Side-chain replacements in a nanobody against an Apea-like HEPN domain

The nanobody covers a mostly helical surface of an Apea-like HEPN domain-containing protein from Xanthomonadaceae, formed by a stretch near the N-terminus and the C-terminal end of the sequence shown. All structures and binding effects described here are computed, and none has been measured.

Target sequence: MNVEHHTALKLLMAFSRIEFALKQIPEFVNGAVGNTPDTQWSAFYVHVRWNIQSQLNQEDKDLLLGTGPNDPPPMKMQVSAQHRIEFVDAPLGNGPEGDRLIDAARRVRNNLVHGGKEHARQQRYPGHDDRLARAAINVMFLAMASHPEVSQLAFYD

Starting nanobody: QVQLVESGGGLVQAGGSLRLSCAASRRTFNILSMAWFRQAPGKEREFVAKIRFLNGITTYGDSVKGRFTISRDNAEYLVYLQMDSLKPEDTAVYYCAARVVGITADEDMVKEYWGQGTQVTVSS

The two are predicted to dock like this:
């Protein structure tokens, strides 16, 4: 993953802020009382999908969904049959475009955080990881801006 | 971009009242808070009042607490500052400010916007 340091930091901070906010809202958190909370992303999608779809520029959509001519989508990180980490080309599903855009942005963050290196893919598509990171930041900013409670909790004022 | 336009300033006698308005040009769902500040000649800018958009929580500077009230119109991009029991020391340029969530990677995650200011003069 070859992303400029300030872009990488901004992406990680955006996800940190939004997940912190989501875990404070009962609708968007999973977990039993006393246990470590987990984020219920699918519940959040319902609130923000249309704003993301309507406001995200087409270039970012094409990058994240892999609909541009030379712009492969972010790979999925998964557990292999040998119980090791692998990165695969996998579809984002058939759900609403806004949901698929968020799923793609989450893949970009996961690949950055877990050191997923697509060395051959990076060599073929120079600068692509940085463009994906910037598109993912745009999705996260729009998601936060589209939900008043999430934005207020993310940026305590 | 968010534009803030203040109005309602003017000349008023001590003990009188005045209501300032601030109109924001953007949809309110990405505005975190709006605030009033003031600056008298030769002095530093002073916090006056703030309102958080989500829950309506207000805070006030010590010098205006009990005399000034910040509020907003839920249906509009408008914030008001009701100023009662005005004193000559309240004379200043009053500025509206907003904290807004950024929407692109080229922006800070939270941005501050400021209006041009409106003059309030309280005479003896």
């Amino acid at each position: 993953m070859n992303v400029e340091h300030h872009t990488a930091l901004k992406l990680l901070m955006a996800f940190s802020r939004i997940e912190f906010a989501l875990k404070q809202i009962p609708e968007f958190v999973n977990g039993a009382v006393g246990n470590t909370p987990d984020t219920q992303w699918s519940a959040f999608y319902v609130h923000v999908r249309w704003n993301i779809q309507s406001q995200l520029n087409q270039e970012d959509k094409d990058l994240l969904l892999g609909t541009g001519p030379n712009d492969p989508p972010p790979m999925k990180m998964q557990v292999s049959a040998q119980h090791r980490i692998e990165f695969v080309d996998a579809p984002l599903g058939n759900g609403p475009e806004g949901d698929r855009l968020i799923d793609a942005a989450r893949r970009v963050r996961n690949n950055l955080v877990h050191g997923g290196k697509e060395h051959a893919r990076q060599q073929r598509y120079p600068g692509h990881d940085d463009r994906l990171a910037r598109a993912a930041i745009n999705v996260m900013f729009l998601a936060m801006a589209s939900h008043p409670e999430v934005s207020q909790l993310a940026f305590y004022d | 971009q968010v534009q803030l336009v203040e109005s309602g300033g003017g000349l008023v006698q001590a003990g009188g009242s005045l209501r300032l308005s601030c109109a924001a040009s953007r949809r309110t769902f990405n505005i975190l808070s709006m605030a009033w500040f003031r600056q008298a000649p030769g002095k530093e800018r002073e916090f006056v009042a703030k309102i958080r958009f989500l829950n309506g929580i207000t805070t006030y500077g010590d010098s205006v607490k009990g005399r000034f009230t910040i509020s907003r119109d839920n249906a509009e991009y408008l914030v008001y500052l009701q100023m009662d029991s005005l004193k000559p020391e309240d004379t200043a340029v009053y500025y509206c400010a907003a904290r807004v969530v950024g929407i692109t990677a080229d922006e800070d995650m939270v941005k501050e916007y400021w209006g041009q200011g409106t003059q309030v003069t309280v005479s003896s």

Numbering is sequential along each chain, rather than by an antibody scheme. At the outset, the binder's CDR3 lies across a hydrophobic target patch that includes Met13, Phe141 and Phe155, while CDR1 and CDR2 converge on the target's Gln152 and terminal Asp157. Each step modifies the running best, initially the starting nanobody, and is compared with it.

Step 1. Phe53Glu + Leu54Asn, in CDR2, is predicted to be helpful and becomes the running best. Phe53 only grazes target Gln152, and Glu53 finds no steady partner. Leu54 lies against target Pro148, Glu149 and Gln152, of which Asn54 keeps only Pro148. Polar side chains may suit this largely polar edge better than hydrophobic ones, although this step cannot separate the two replacements.

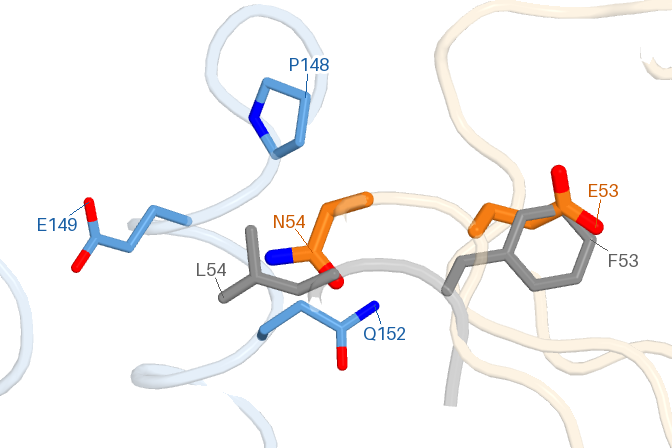
Phe53Glu + Leu54Asn near target Pro148, Glu149 and Gln152, with old side chains gray, new ones orange and target residues blue. Here and below, any dashes link polar atoms that lie close in one sampled model; the discussion ignores those that don't recur across predictions.

Step 2. Phe29Trp + Ala105Glu is predicted to be strongly harmful, leaving no reliable binding arrangement. In the running best, CDR1's Phe29 rests on target Ala145, while CDR3's Ala105 packs against target Arg134 and Ile137 and forms backbone hydrogen bonds with Lys10 and Asn138. Tryptophan may be too bulky, or a carboxylate may be unwelcome beside Ile137.

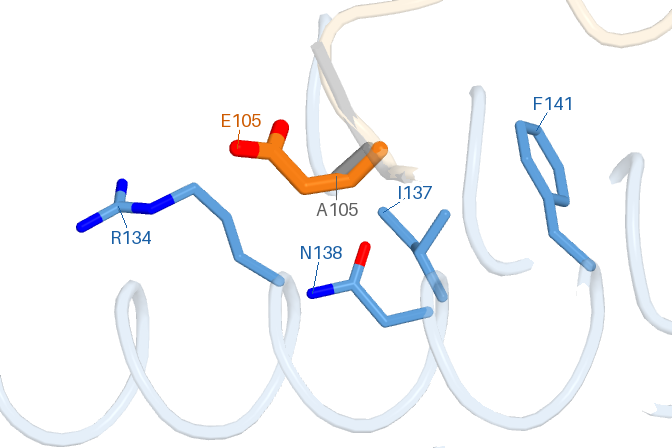
Ala105Glu with target Arg134, Ile137, Asn138 and Phe141.

Step 3. Leu32Gln + Thr104Asp is predicted to be very harmful, and the binder cannot be placed with confidence. Leu32 in CDR1 contacts target Ser151, Phe155 and Asp157; Thr104 in CDR3 brushes target Asn138 and Phe141. Both replacements add polarity beside an aromatic ring, which could explain the loss.

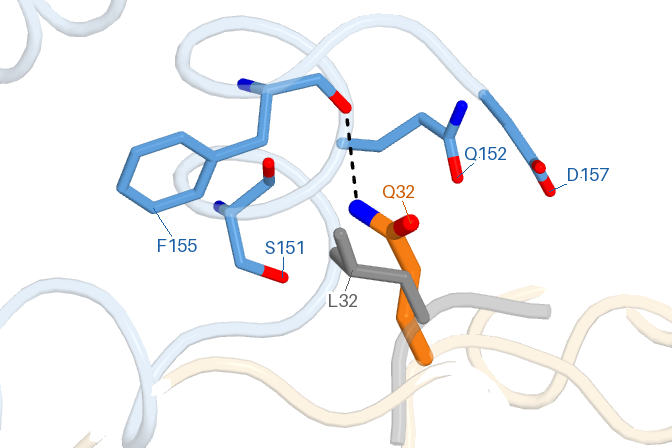
Leu32Gln with target Ser151, Gln152, Phe155 and Asp157.

Step 4. Leu32Phe + Ala105Tyr is predicted to be helpful, and both are carried forward. Phe32 keeps the leucine's partners, adds target Pro148 and Gln152, and makes a backbone hydrogen bond to Gln152. Tyr105 preserves the alanine's contacts and also packs against target Asn138. Binder Arg52 gains a salt bridge to target Asp157, while binder Asp106 loses one to target Arg134. The rings plausibly cover more surface, but their separate shares are unknown.

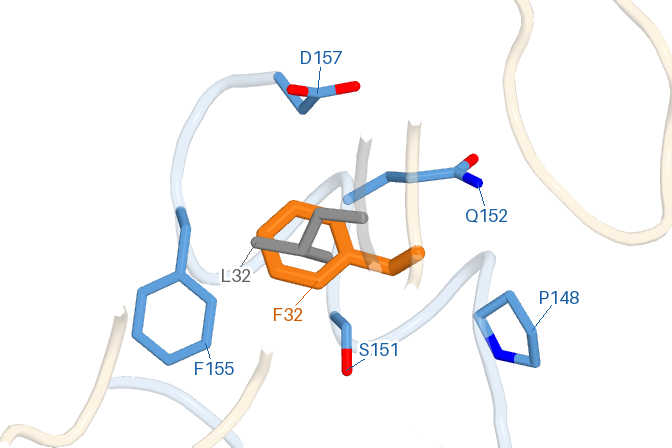
Leu32Phe with target Pro148, Ser151, Gln152, Phe155 and Asp157.

Step 5. Tyr105Val + Met109Arg, in CDR3, is predicted to be severely harmful, with no dependable model of the complex. Met109 nestles among target Met13, Ala14, Phe141, Met144 and Phe155, where burying a charge would probably be costly. Valine also removes the ring that covers target Arg134 and Ile137.

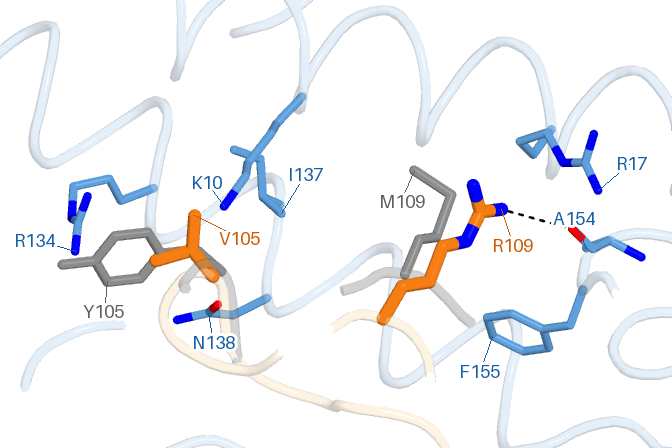
Tyr105Val + Met109Arg with target Lys10, Arg17, Arg134, Ile137, Asn138 and Phe155.

Step 6. Arg52Leu, in CDR2, is predicted to be harmful. Arginine holds target Asp157 through a salt bridge and a hydrogen bond to its backbone. Leucine can form neither and simply packs against target Glu149 and Gln152. Binder Phe32 and Ser33 also lose their contacts with Asp157, suggesting that the arginine helps secure the target's terminus.

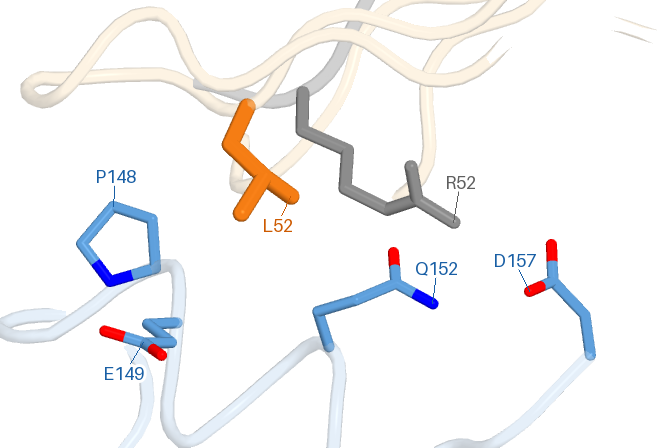
Arg52Leu with target Pro148, Glu149, Gln152 and Asp157.

Step 7. The CDR1 pair Phe29Ile + Phe32Tyr is predicted to be highly harmful. Phe29 packs against target Gln55, Leu142 and Ala145, whereas Ile29 barely reaches the surface. Tyr32 retains only glancing contact with target Ser151 and Phe155, and binder Arg52 loses its salt bridge. The shorter isoleucine, the added hydroxyl or both may unseat the loop.

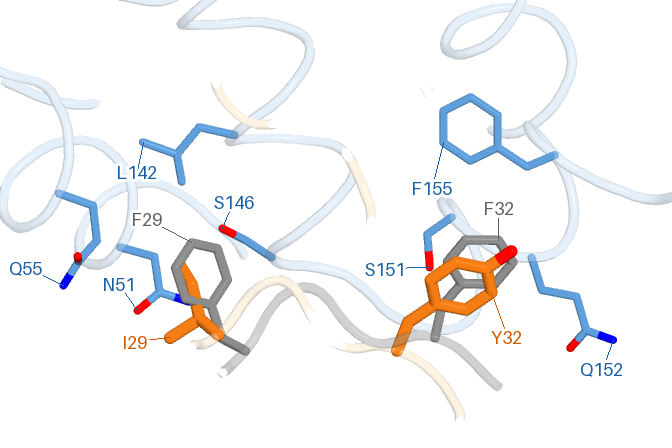
Phe29Ile + Phe32Tyr with target Gln55, Leu142, Ser146, Ser151, Gln152 and Phe155.

Step 8. Glu53Trp + Tyr105Val is predicted to be very harmful and yields no trustworthy binding mode. Glu53, which by now rests on target Pro148, gives way to a bulky ring, and the tyrosine over target Arg134 and Ile137 is lost. Val105 is shared with step 5, which makes it a suspect, but it is never tested alone.

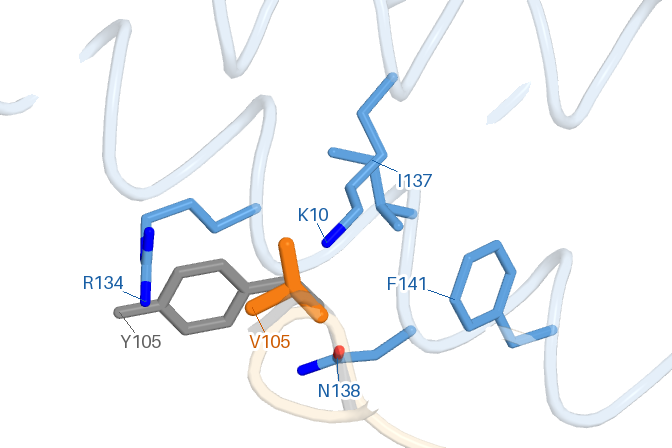
Tyr105Val with target Lys10, Arg134, Ile137, Asn138 and Phe141.

Step 9. For Phe32Ile + Gly102Ile, the predicted effect is strongly harmful, and the binder's position becomes uncertain. Isoleucine may not reproduce the broad contact of Phe32 with the target between Pro148 and Asp157. Gly102 only skims target Phe141, but a branched side chain there could crowd the interface or restrict the CDR3 backbone.

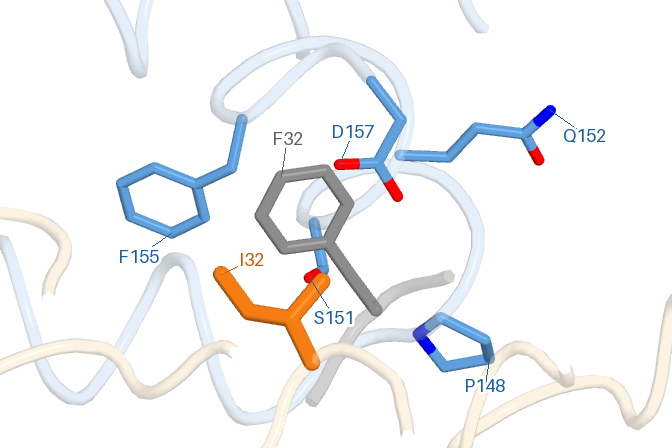
Phe32Ile with target Pro148, Ser151, Gln152, Phe155 and Asp157.

Step 10. Asn54Leu, which restores the starting residue, is predicted to be markedly harmful. Asn54 sits on target Pro148, whereas Leu54 merely grazes Gln152, and the salt bridge from binder Arg52 to target Asp157 disappears. A new hydrogen bond from binder Tyr105 to target Arg134 does not compensate. This isolates a preference for asparagine in the present background, perhaps because it positions CDR2 better.

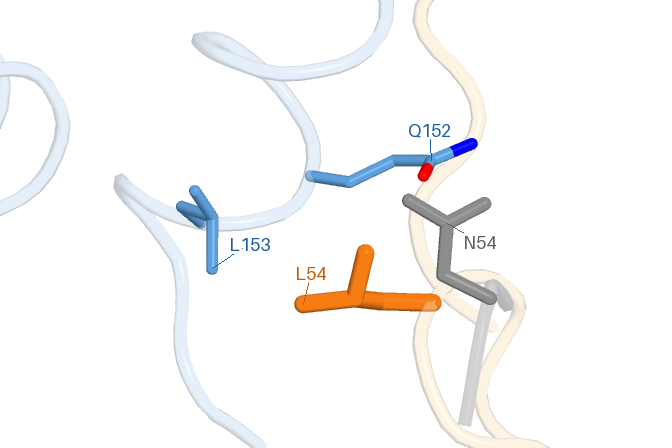
Asn54Leu with target Gln152 and Leu153, the old binder laid onto the new pose.

Step 11. Gly102Arg + Ile103Thr, in CDR3, is predicted to be severely harmful, with no convincing placement of the binder. Threonine offers less hydrophobic surface than Ile103 does to target Leu142, and arginine brings bulk and charge close to target Phe141. As in step 9, losing the glycine may matter, though neither step isolates it.

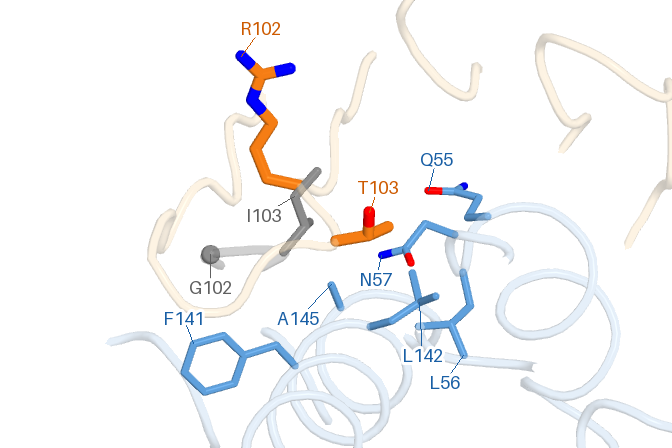
Gly102Arg + Ile103Thr with target Gln55, Phe141, Leu142 and Ala145.

Step 12. Asn55His + Val110His is predicted to be highly harmful, and the model of the complex becomes unreliable. Asn55 in CDR2 hardly contacts target Gln152, while Val110 in CDR3 packs against target Phe155. A larger, polar ring at the latter site seems the likelier problem, but either could contribute.

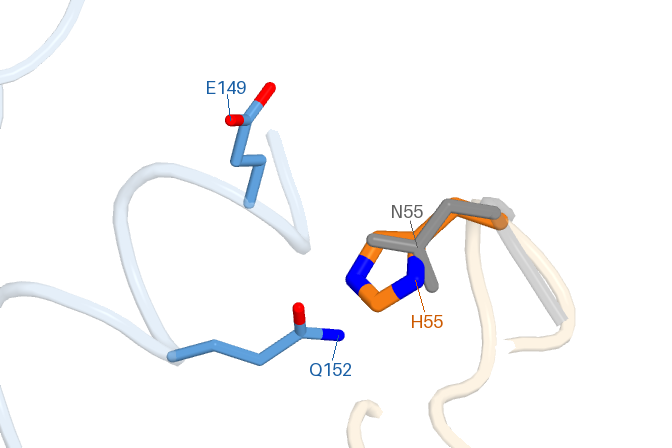
Asn55His with target Glu149 and Gln152, the variant laid onto the earlier design's pose.

Step 13. Asn55Arg is predicted to be helpful and joins the running best. The light touch of asparagine on target Gln152 becomes an equally light touch of arginine on Glu149. Neighboring binder Asn54 now packs against Glu149 and hydrogen-bonds to Gln152, which binder Phe32 releases, and binder Val101 regains target Phe155. The benefit may come from this rearrangement or from general attraction to the acidic Glu149, since Arg55 forms no steady salt bridge.

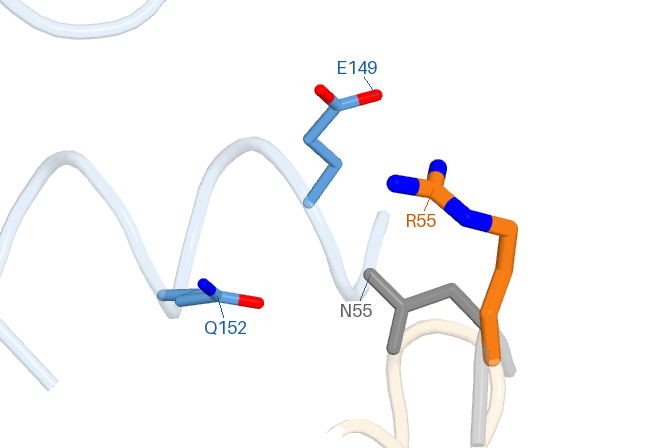
Asn55Arg with target Glu149 and Gln152.

Step 14. Met34Thr + Arg52Leu is predicted to be harmful. Position 34 in CDR1 makes no lasting target contact with either side chain. Leu52 keeps the packing against target Gln152 but gives up both polar links to Asp157, and binder Lys50 also stops packing there.

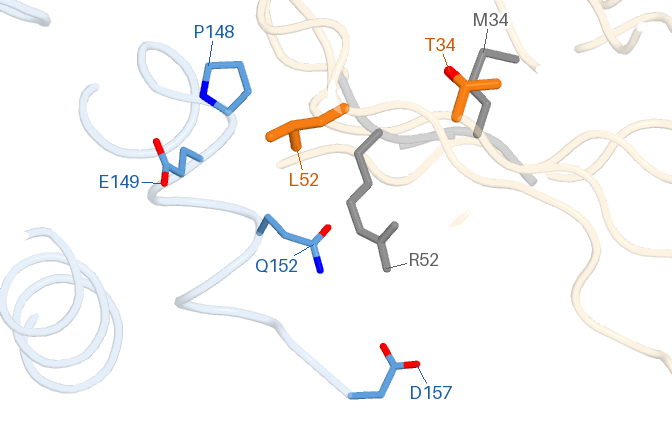
Met34Thr + Arg52Leu with target Pro148, Glu149, Gln152 and Asp157.

Step 15. Arg52Leu alone, now alongside Arg55, is again predicted to be harmful. The arginine's bonds to target Asp157 vanish, as does packing there by binder Phe32 and Lys50 and the hydrogen bond from Ser33. Arg52Leu therefore suffices for a loss like that in step 14, and Arg55 does not stand in for Arg52.

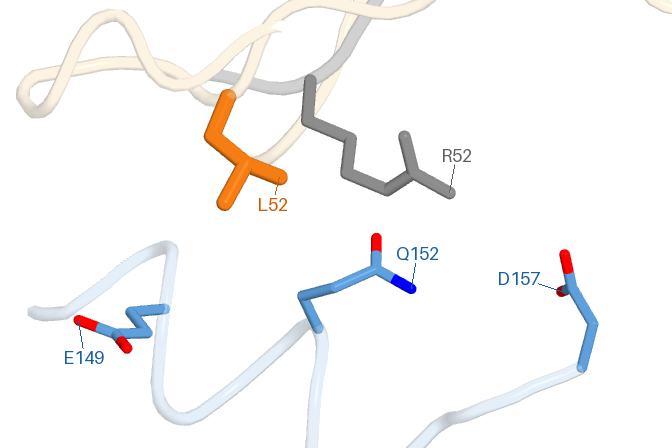
Arg52Leu with target Glu149, Gln152 and Asp157.

Step 16. Tyr105Phe is predicted to be strongly harmful. Phenylalanine keeps the backbone hydrogen bonds to target Lys10 and Asn138 and the packing against Arg134 and Ile137, and adds packing against Lys10. Only the hydroxyl is removed, and the contacts do not explain so large an effect.

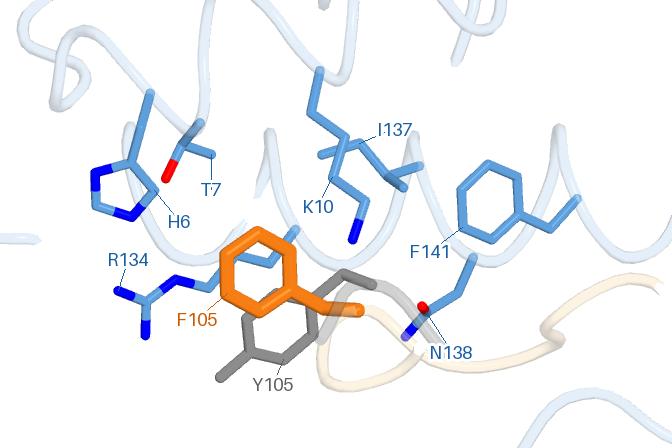
Tyr105Phe with target Lys10, Arg134, Ile137, Asn138 and Phe141.

Step 17. Ser33Tyr + Asn54Arg is predicted to be very harmful. Ser33 in CDR1 hydrogen-bonds to target Asp157, which Tyr33 only brushes. Arg54 stays on target Pro148 but loses the asparagine's contact with Glu149 and its hydrogen bond to Gln152. Both larger side chains appear to disrupt short polar links, and their effects cannot be separated.

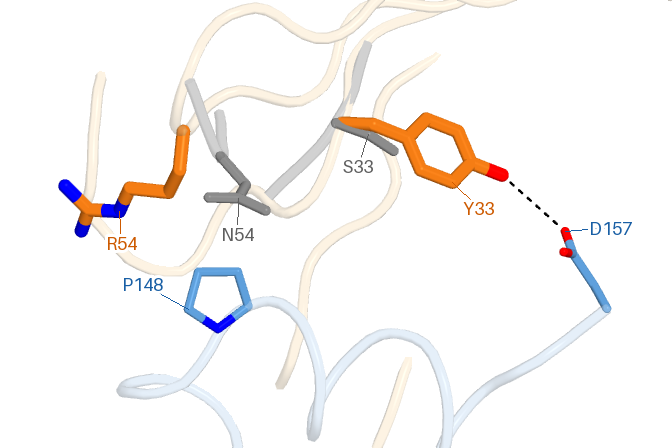
Ser33Tyr + Asn54Arg with target Pro148 and Asp157, the old binder laid onto the new pose.

The best design overall comes from step 13 and carries Leu32Phe + Phe53Glu + Leu54Asn + Asn55Arg + Ala105Tyr. Its interface is modelled with confidence, and it is predicted to be far better than the starting nanobody.

Final nanobody: QVQLVESGGGLVQAGGSLRLSCAASRRTFNIFSMAWFRQAPGKEREFVAKIRENRGITTYGDSVKGRFTISRDNAEYLVYLQMDSLKPEDTAVYYCAARVVGITYDEDMVKEYWGQGTQVTVSS

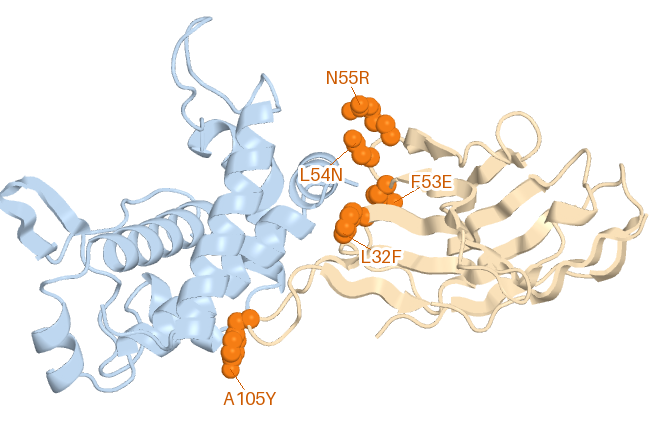
The final complex, with the target pale blue, the binder pale orange and side chains that differ from the start as orange spheres.

The predictions favor a hydrophobic center with well-matched polar edges. At the center, binder Met109 fills the target patch around Met13, Phe141, Met144 and Phe155, supported by binder Phe29, Phe32, Val101, Ile103 and Val110. At one edge, target Asp157 calls for positive charge and hydrogen-bond donors, supplied by binder Arg52, Lys50, Arg99 and Ser33. Nearby, target Pro148, Glu149 and Gln152 favor a compact amide at binder position 54, with arginine at 55. At the other edge, binder position 105 bonds through its backbone to target Lys10 and Asn138, and tyrosine is preferred to phenylalanine there.

The clearest things to avoid, each tested alone, are leucine at binder position 52 or 54 and phenylalanine at 105. Paired replacements also argue, less directly, against charged or polar groups in the hydrophobic center, bulk at binder positions 33 and 102, and valine at 105.